# An antibody against the Rieske iron-sulfur subunit, mutation by mutation

Let's begin with the surface our antibody covers: a patch of strands and loops where acidic side chains lie beside hydrophobic ones. It belongs to the Rieske iron-sulfur subunit of the cytochrome bc1 complex from Actinomycetes. Every structure and binding effect here is computed, and none is an experimental finding.

Here is the target: MAAAGVGVTACSGPDEHNPRLPDPNAQATIAKSAVPEGSGVIVGEFVVTQPEKGEFAAYSAACPHQGCNVTDVVGDTIQCACHGSQFAVADGSMTQGPATTGLTPATVTEDGDELQLTA

And here is the starting antibody Fv: VH: EVQLVESGGGVVQPGGSLRLSCVASGFTFSDSRMNWVRQAPGKGLEWVAFVRSKGDRKYYAESVRGRFTISRDDSKNTVFLQMDSLRPEDTAIYYCAKTDPLGGSDLHRALLGHWGQGTLVTVSS VL: QSALTQPASVSGSPGQSITISCTGTSSDPIRRYYVSWYRQHPGEAPKAIIFDDSKRLSGISNRFSGSKFGNTASLTISGLQAEDEADYYCAATKGPYTWLFGGGTKVTVL

Modelled complex:
């Protein structure tokens, strides 16, 4: 009888090995002023970008590679820490694998000084 | 009234080059996002190239990447398509088209709302 | 190659309704994109008729309606008239700056 409990397997969650799908019911709100021009910010299940002044794009934060949401936006690059995929702020396209597609677009709607994000 | 007028089409041998121009009027050209869209004889529409208002980002269809260069001269209200290494399959009417934003600030909501009448490029051996 | 699939042709008699489909692929699914429709009469440049999946441009008859469900967009022309005979294209913005077109549908009025 093996002592199978020796391994700390809490990190072996099933979701790290499967593609993460966008949540079809996700919603979020963010102030326009919180989105840097030429960059973006992660809010809930979304990344929202402002590639041109006063013009925004939203994407699901679900990384198309495996198991994770994107984790950070640094300058003009959206980053997924799990396996190092990167995506362009300008258009959501993949700029560095292992992901092979860009981020899934989401809807952004203006509401006064705020943006409403929906899947 | 928005107007887009293409010119520079003609007949050229394979491997040759042409430069297309599209002169715009009726809107603030320096704020515009401009496209080339082509249509081979008897075929459908194919998006070819895009340049954004600052001229700092340009996108191309895979079929023309490395051979075509889009550019703009805001002082002349003109967008250009430099076409090099032309092939018979590049034979088409080339349309200049303006991307119109659809209100609000969502960049994914856009329309090719204004088109020129096109200029014919024929690449024949 | 177009990334969006349309039937090559659709025909109808005057007064009937016809529908043109526009289907994305698994790699370019249109459920996440905004769809616009363009009409092209012979010898003319395309003209936009529908945007934002279902909204008509100014001056476009309410006989034209657009819809989108899942990975398929549809353009419906009701009360078909002779001037509706044209080629029709769907298009989508893949990214914020780039475009995908359908292969086009020739509409014939019998």
């Amino acid at each position: 009888m093996a002592a199978a409990g020796v391994g700390v397997t809490a990190c072996s969650g099933p979701d790290e090995h499967n593609p993460r799908l966008p949540d079809p019911n996700a919603q979020a709100t963010i102030a326009k002023s919180a989105v840097p021009e030429g960059s973006g910010v992660i809010v809930g299940e979304f990344v929202v970008t402002q590639p041109e002044k006063g013009e925004f794009a939203a994407y699901s934060a679900a990384c198309p590679h495996q198991g994770c949401n994107v984790t950070d936006v640094v300058g003009d690059t959206i980053q997924c820490a799990c396996h190092g995929s990167q995506f362009a702020v300008a258009d959501g396209s993949m700029t560095q694998g292992p992901a092979t597609t860009g981020l899934t677009p989401a809807t952004v709607t203006e509401d006064g000084d705020e943006l409403q994000l929906t899947a | 009234e928005v107007q887009l007028v293409e010119s520079g089409g003609g007949v050229v041998q394979p491997g040759g080059s042409l430069r297309l121009s599209c002169v715009a009027s009726g809107f603030t050209f320096s704020d515009s996002r401009m496209n080339w869209v082509r249509q081979a004889p008897g075929k459908g529409l194919e998006w070819v190239a895009f340049v954004r208002s600052k001229g700092d980002r340009k996108y191309y269809a895979e079929s023309v990447r490395g051979r075509f260069t889009i550019s703009r001269d805001d002082s002349k209200n003109t967008v250009f398509l430099q076409m090099d290494s032309l092939r018979p399959e590049d034979t088409a009417i080339y349309y200049c088209a303006k991307t119109d934003p659809l209100g609000g600030s969502d960049l994914h909501r856009a329309l090719l709302g204004h088109w020129g009448q096109g200029t014919l490029v024929t690449v024949s051996s | 190659q177009s990334a969006l699939t349309q039937p090559a042709s659709v025909s109808g008699s005057p007064g009937q309704s016809i529908t043109i489909s526009c289907t994305g692929t698994s790699s370019d699914p249109i459920r996440r994109y905004y769809v616009s429709w363009y009409r092209q009469h012979p010898g003319e440049a395309p003209k936009a008729i529908i945007f934002d999946d279902s909204k008509r441009l100014s001056g476009i008859s309410n006989r034209f309606s657009g819809s989108k469900f899942g990975n398929t967009a549809s353009l419906t022309i009701s009360g078909l008239q002779a001037e509706d005979e044209a080629d029709y294209y769907c298009a989508a913005t893949k990214g914020p700056y780039t475009w995908l077109f359908g292969g086009g549908t020739k509409v014939t009025v019998l």

H: and L: mark the antibody's heavy and light chains, and target residues take no prefix. Numbering is sequential along each chain.

## Round 1: H:S53R

We start in CDR-H2, where H:S53 only grazes E52. The predicted interface with arginine is likely better than the starting one, so we keep the mutation.

H:R53 lies against E52, forms a salt bridge with it and hydrogen-bonds to the K53 backbone. H:S105 gains a hydrogen bond to the G54 backbone, while H:R52 loses one to the P51 backbone. A long, positive side chain probably suits this acidic loop.

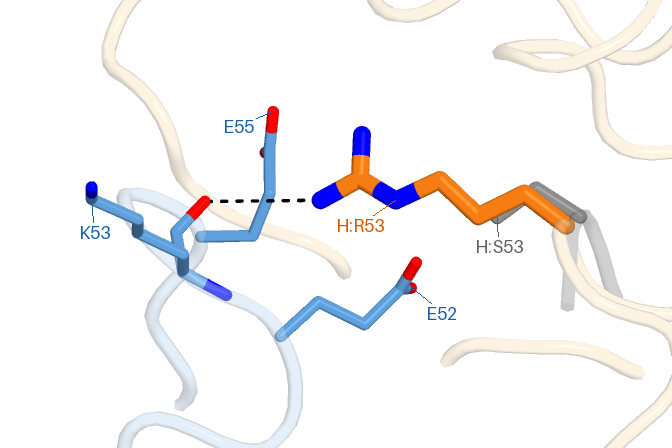
H:S53R beside E52, K53 and E55, with the old side chain gray, the new one orange and target residues blue. Only one of the repeated predictions is pictured each time, with dashes for its possible hydrogen bonds; the text goes by what most predictions agree on, which may be fewer bonds.

## Round 2: L:P96D

In CDR-L3, L:P96 rests against D91. With aspartate there, predicted binding drops sharply. The antibody has no reliable placement, but a plausible cause is that we have put two negative charges together while removing a proline that shapes the loop.

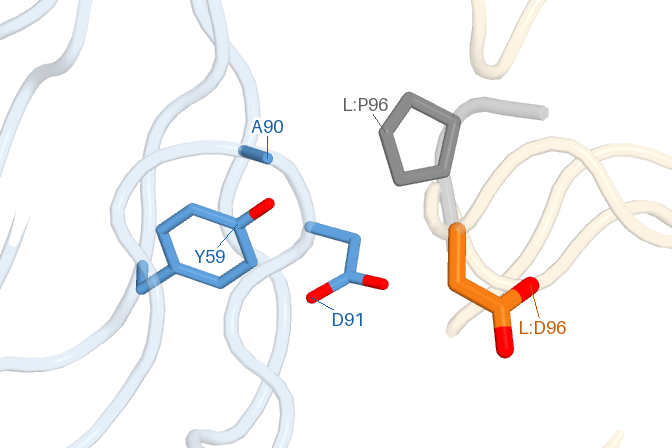
L:P96D with target residues Y59, A90 and D91.

## Round 3: H:R33Y

H:R33, in CDR-H1, forms salt bridges with E52 and E55. The tyrosine variant is modelled as a far worse binder than the best design so far. Its contacts are uncertain, but a neutral ring cannot replace those charge pairs, which likely explains the loss.

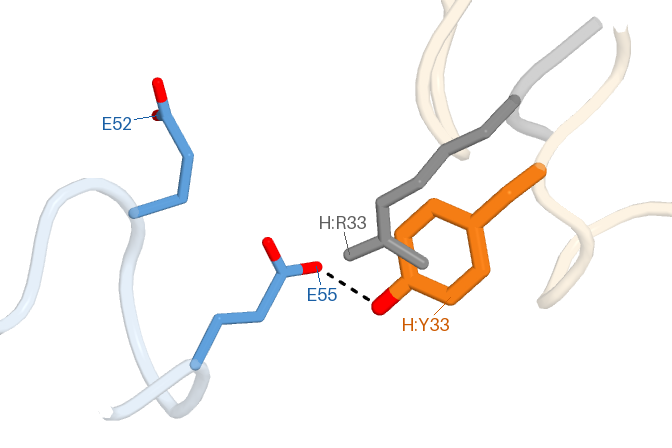
H:R33Y beside E52 and E55.

## Round 4: H:S105E and H:D106Q

Now to CDR-H3. H:S105 lies against F56 and E110, hydrogen-bonding to E110 and the backbones of G54 and F56, while H:D106 touches V108. The predicted interface for this pair is likely far worse. No dependable pose emerges. Glutamate might repel E110, but we cannot separate the two mutations.

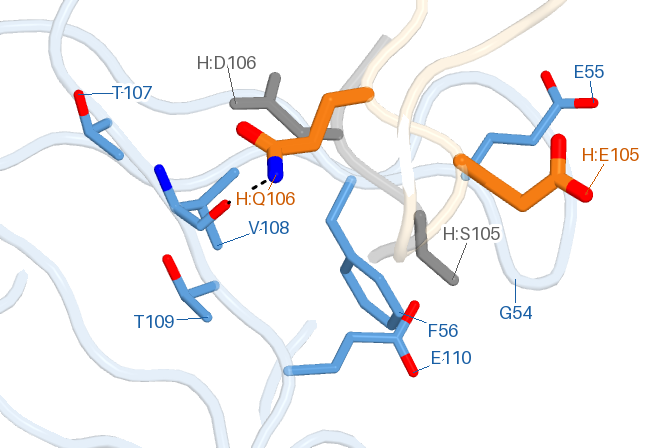
H:S105E and H:D106Q near G54, F56, V108 and E110.

## Round 5: H:R52H and L:Y33E

H:R52 leans on E52, and L:Y33, in CDR-L1, just brushes P105. We change both, and computed binding falls steeply, with no convincing arrangement of the complex. Each mutation makes the antibody more negative, which may suit this acidic surface poorly.

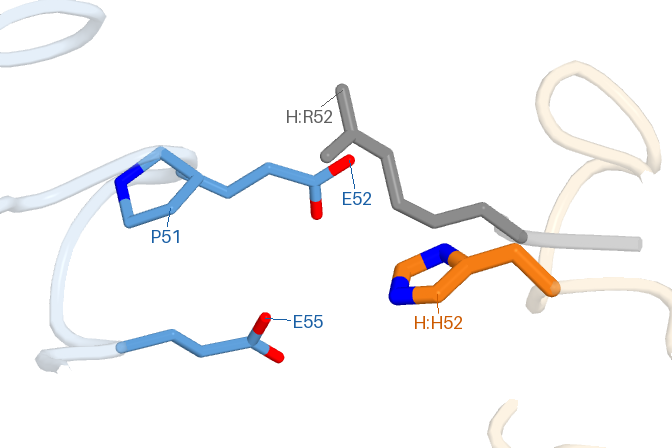
H:R52H with P51, E52 and E55.

## Round 6: H:R53N and H:D106N

Recall that H:R53 engages E52 and the K53 backbone, and H:D106 meets V108. The double asparagine variant looks, in prediction, like a far weaker binder. Its pose is unresolved. Losing the salt bridge could matter, but so could the change in CDR-H3.

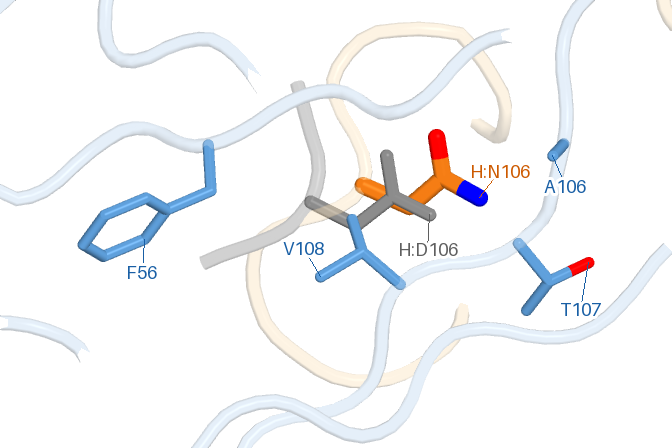
H:D106N with F56, A106, T107 and V108.

## Round 7: H:D106N

Here we change only the aspartate beside V108. The modelled interface is likely far worse than that of the best design so far, so this mutation alone could account for round 6.

There is no trustworthy pose, and contact with a valine doesn't explain a need for charge. Perhaps the aspartate holds its own loop in shape.

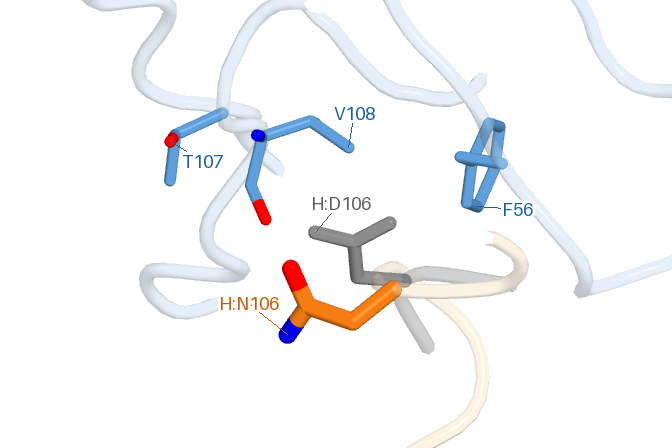
H:D106N beside F56, T107 and V108.

## Round 8: H:S105T

This mutation adds a methyl group to the serine that contacts G54, F56 and E110. Predicted binding drops a long way. Threonine keeps the hydroxyl, and without a reliable structure, the contacts offer no explanation.

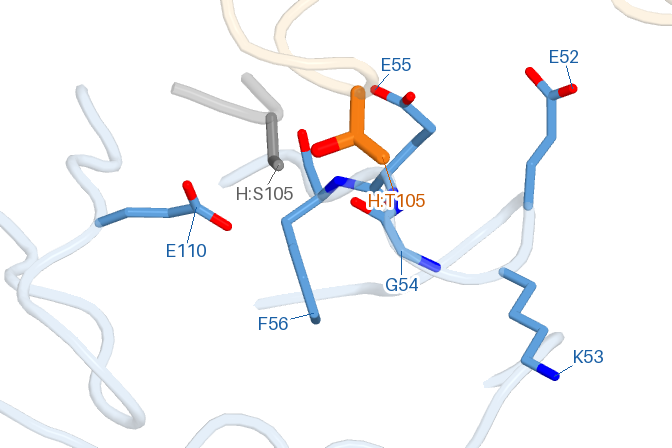
H:S105T near G54, E55, F56 and E110.

## Round 9: H:D106Y and H:L107M

H:D106 touches V108. Its neighbour H:L107 nestles against P51, E55 and F56, sharing a backbone hydrogen bond with F56. This variant is predicted to be a much poorer binder, and it finds no settled position. Losing the aspartate may be enough, so we learn little about methionine.

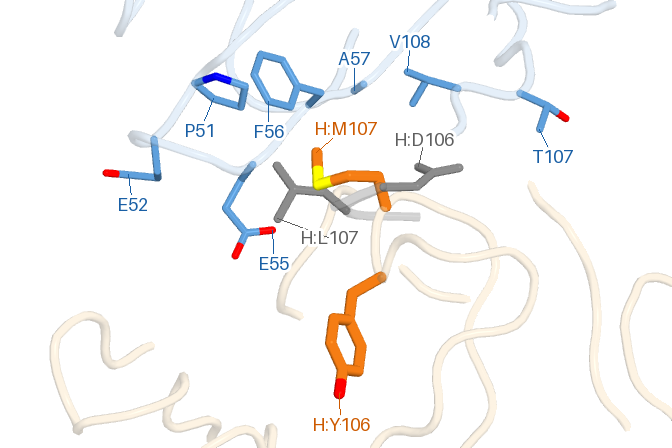
H:D106Y and H:L107M with P51, E55, F56 and V108.

## Round 10: H:Y59F

Back in CDR-H2, H:Y59 sits against D91 and hydrogen-bonds to it. With phenylalanine, the computed interface is likely worse than that of the best design so far.

H:F59 makes no lasting target contact, H:R53 loses its bond to K53, and H:R57 leaves A90. The hydroxyl probably anchors this part of the loop.

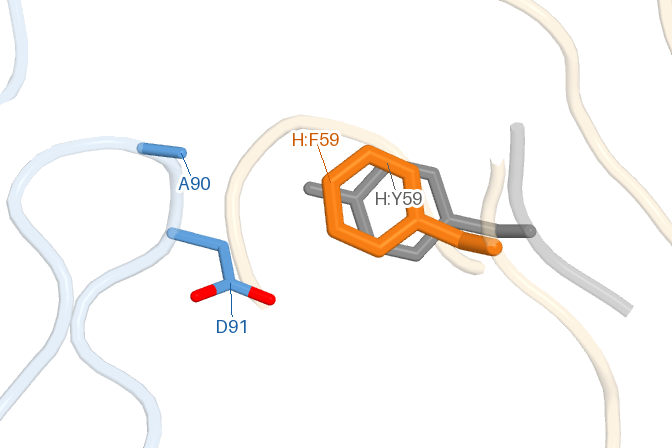
H:Y59F beside A90 and D91.

## Round 11: H:R52N and L:R32G

H:R52 rests on E52, while L:R32 touches and hydrogen-bonds to T104. We replace both, and predicted binding holds about steady, so we stay with the round 1 design.

H:N52 hydrogen-bonds to E52, and L:G32 skims P105. H:R53 gains a salt bridge with E55, H:L107 reaches A57, and L:Y33 settles against P105. Meanwhile, H:R33 and L:Y97 lose their bonds to E52, and H:S105 loses its bond to G54. These shifts may roughly cancel. Notice that two positive charges are gone, so net charge alone is unlikely to explain round 5.

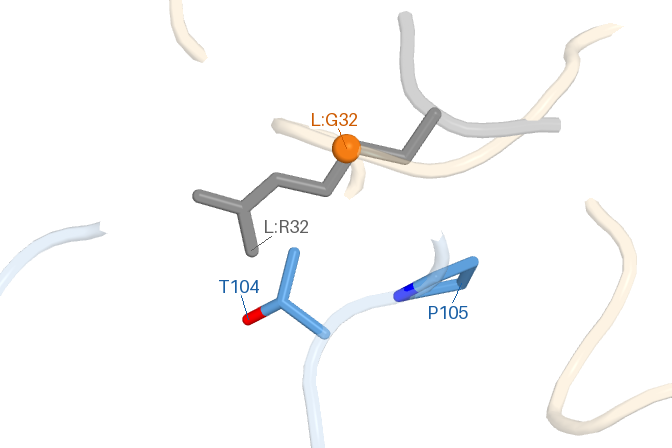
L:R32G with T104 and P105.

## Round 12: H:L107P

We return to the leucine that contacts P51, E55 and F56. The proline variant is modelled as a far worse binder, with no credible pose. Proline lacks a backbone NH and restricts the chain, so it probably disrupts the pairing with F56 as well as giving up leucine's packing.

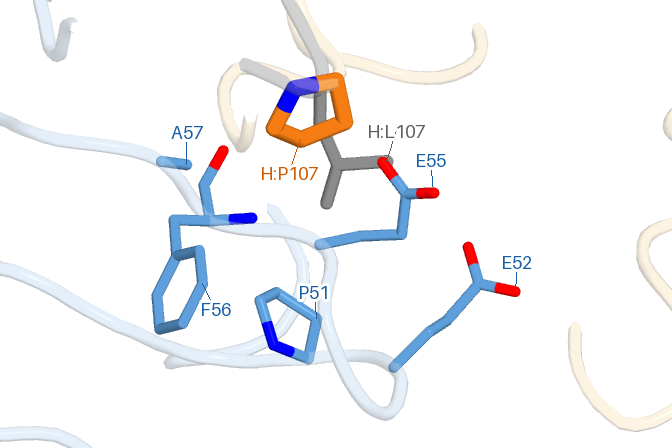
H:L107P near P51, E55, F56 and A57.

## Round 13: H:S105V

Valine replaces the serine that hydrogen-bonds to G54, F56 and E110. The predicted interface is likely better than that of the best design so far, and we carry the mutation forward.

H:V105 keeps the backbone bond to F56 and still fits against F56 and E110. The bonds to G54 and E110 go, as does the one from H:R53 to K53. Threonine has nearly the same shape yet fares badly, so the benefit may come from a wholly nonpolar side chain beside F56.

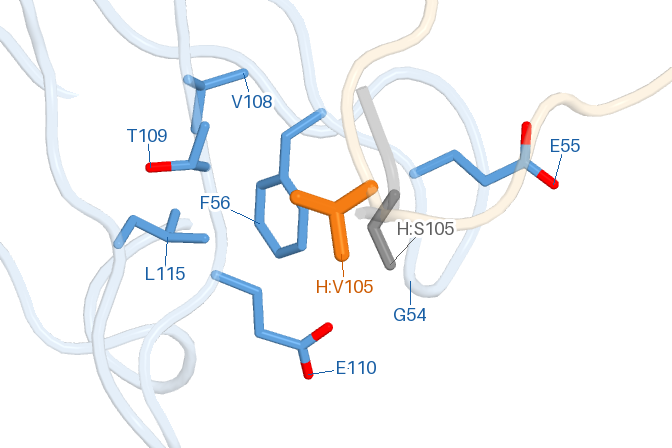
H:S105V with F56, V108, E110 and L115.

## Round 14: H:R57Y and H:P101L

H:R57 lies against A90, while H:P101, in CDR-H3, has no persistent target contact. With both mutated, predicted binding rises, and we keep the pair.

H:Y57 still covers A90, and H:L101 now reaches E55. Added packing may help, though we cannot credit either mutation alone.

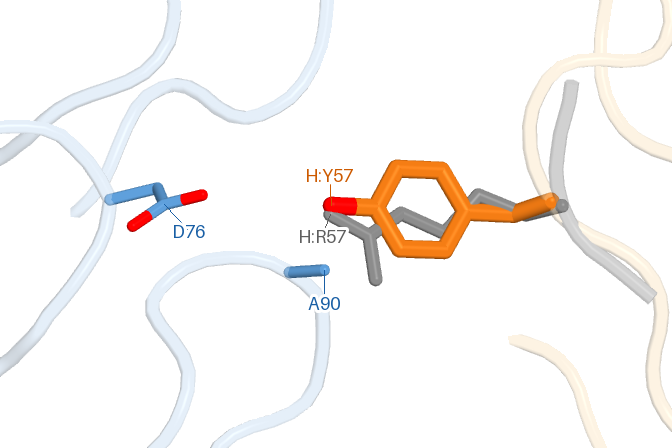
H:R57Y beside D76 and A90.

## What this target wants from a binder

Our best design overall carries H:S53R, H:R57Y, H:P101L and H:S105V, and is predicted to bind far better than the start.

Here is its sequence: VH: EVQLVESGGGVVQPGGSLRLSCVASGFTFSDSRMNWVRQAPGKGLEWVAFVRRKGDYKYYAESVRGRFTISRDDSKNTVFLQMDSLRPEDTAIYYCAKTDLLGGVDLHRALLGHWGQGTLVTVSS VL: QSALTQPASVSGSPGQSITISCTGTSSDPIRRYYVSWYRQHPGEAPKAIIFDDSKRLSGISNRFSGSKFGNTASLTISGLQAEDEADYYCAATKGPYTWLFGGGTKVTVL

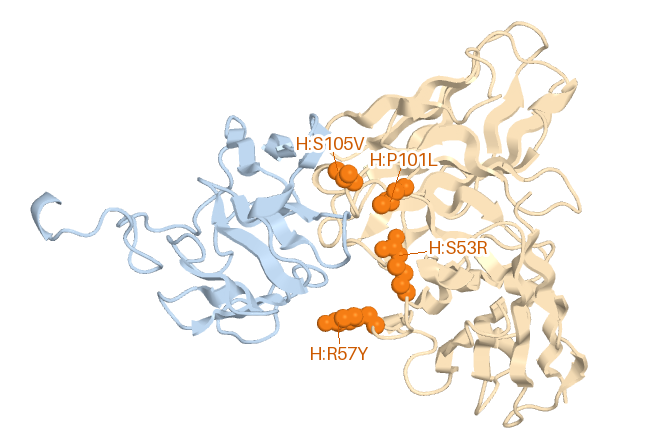
The final complex, with the target pale blue, the antibody pale orange and side chains that differ from the start as orange spheres.

So what should we take away? The predictions favor arginines at H:33 and H:53 facing the acidic loop. In the final model both pair with E55, and H:R33 also pairs with E52.

In CDR-H3, they favor nonpolar H:V105 and H:L107, whose backbones bond to F56, with aspartate at H:106 beside V108. Near D91 they favor the hydroxyl of H:Y59, and they support H:Y57 and H:L101 as a pair. H:H108, L:Y34 and L:Y97 also contact the target but remain untested.

They argue against an acid facing D91, tyrosine at H:33, proline at H:107, and even the modest-looking H:S105T and H:D106N. On this surface, chemical resemblance is a poor guide to which mutations are tolerated.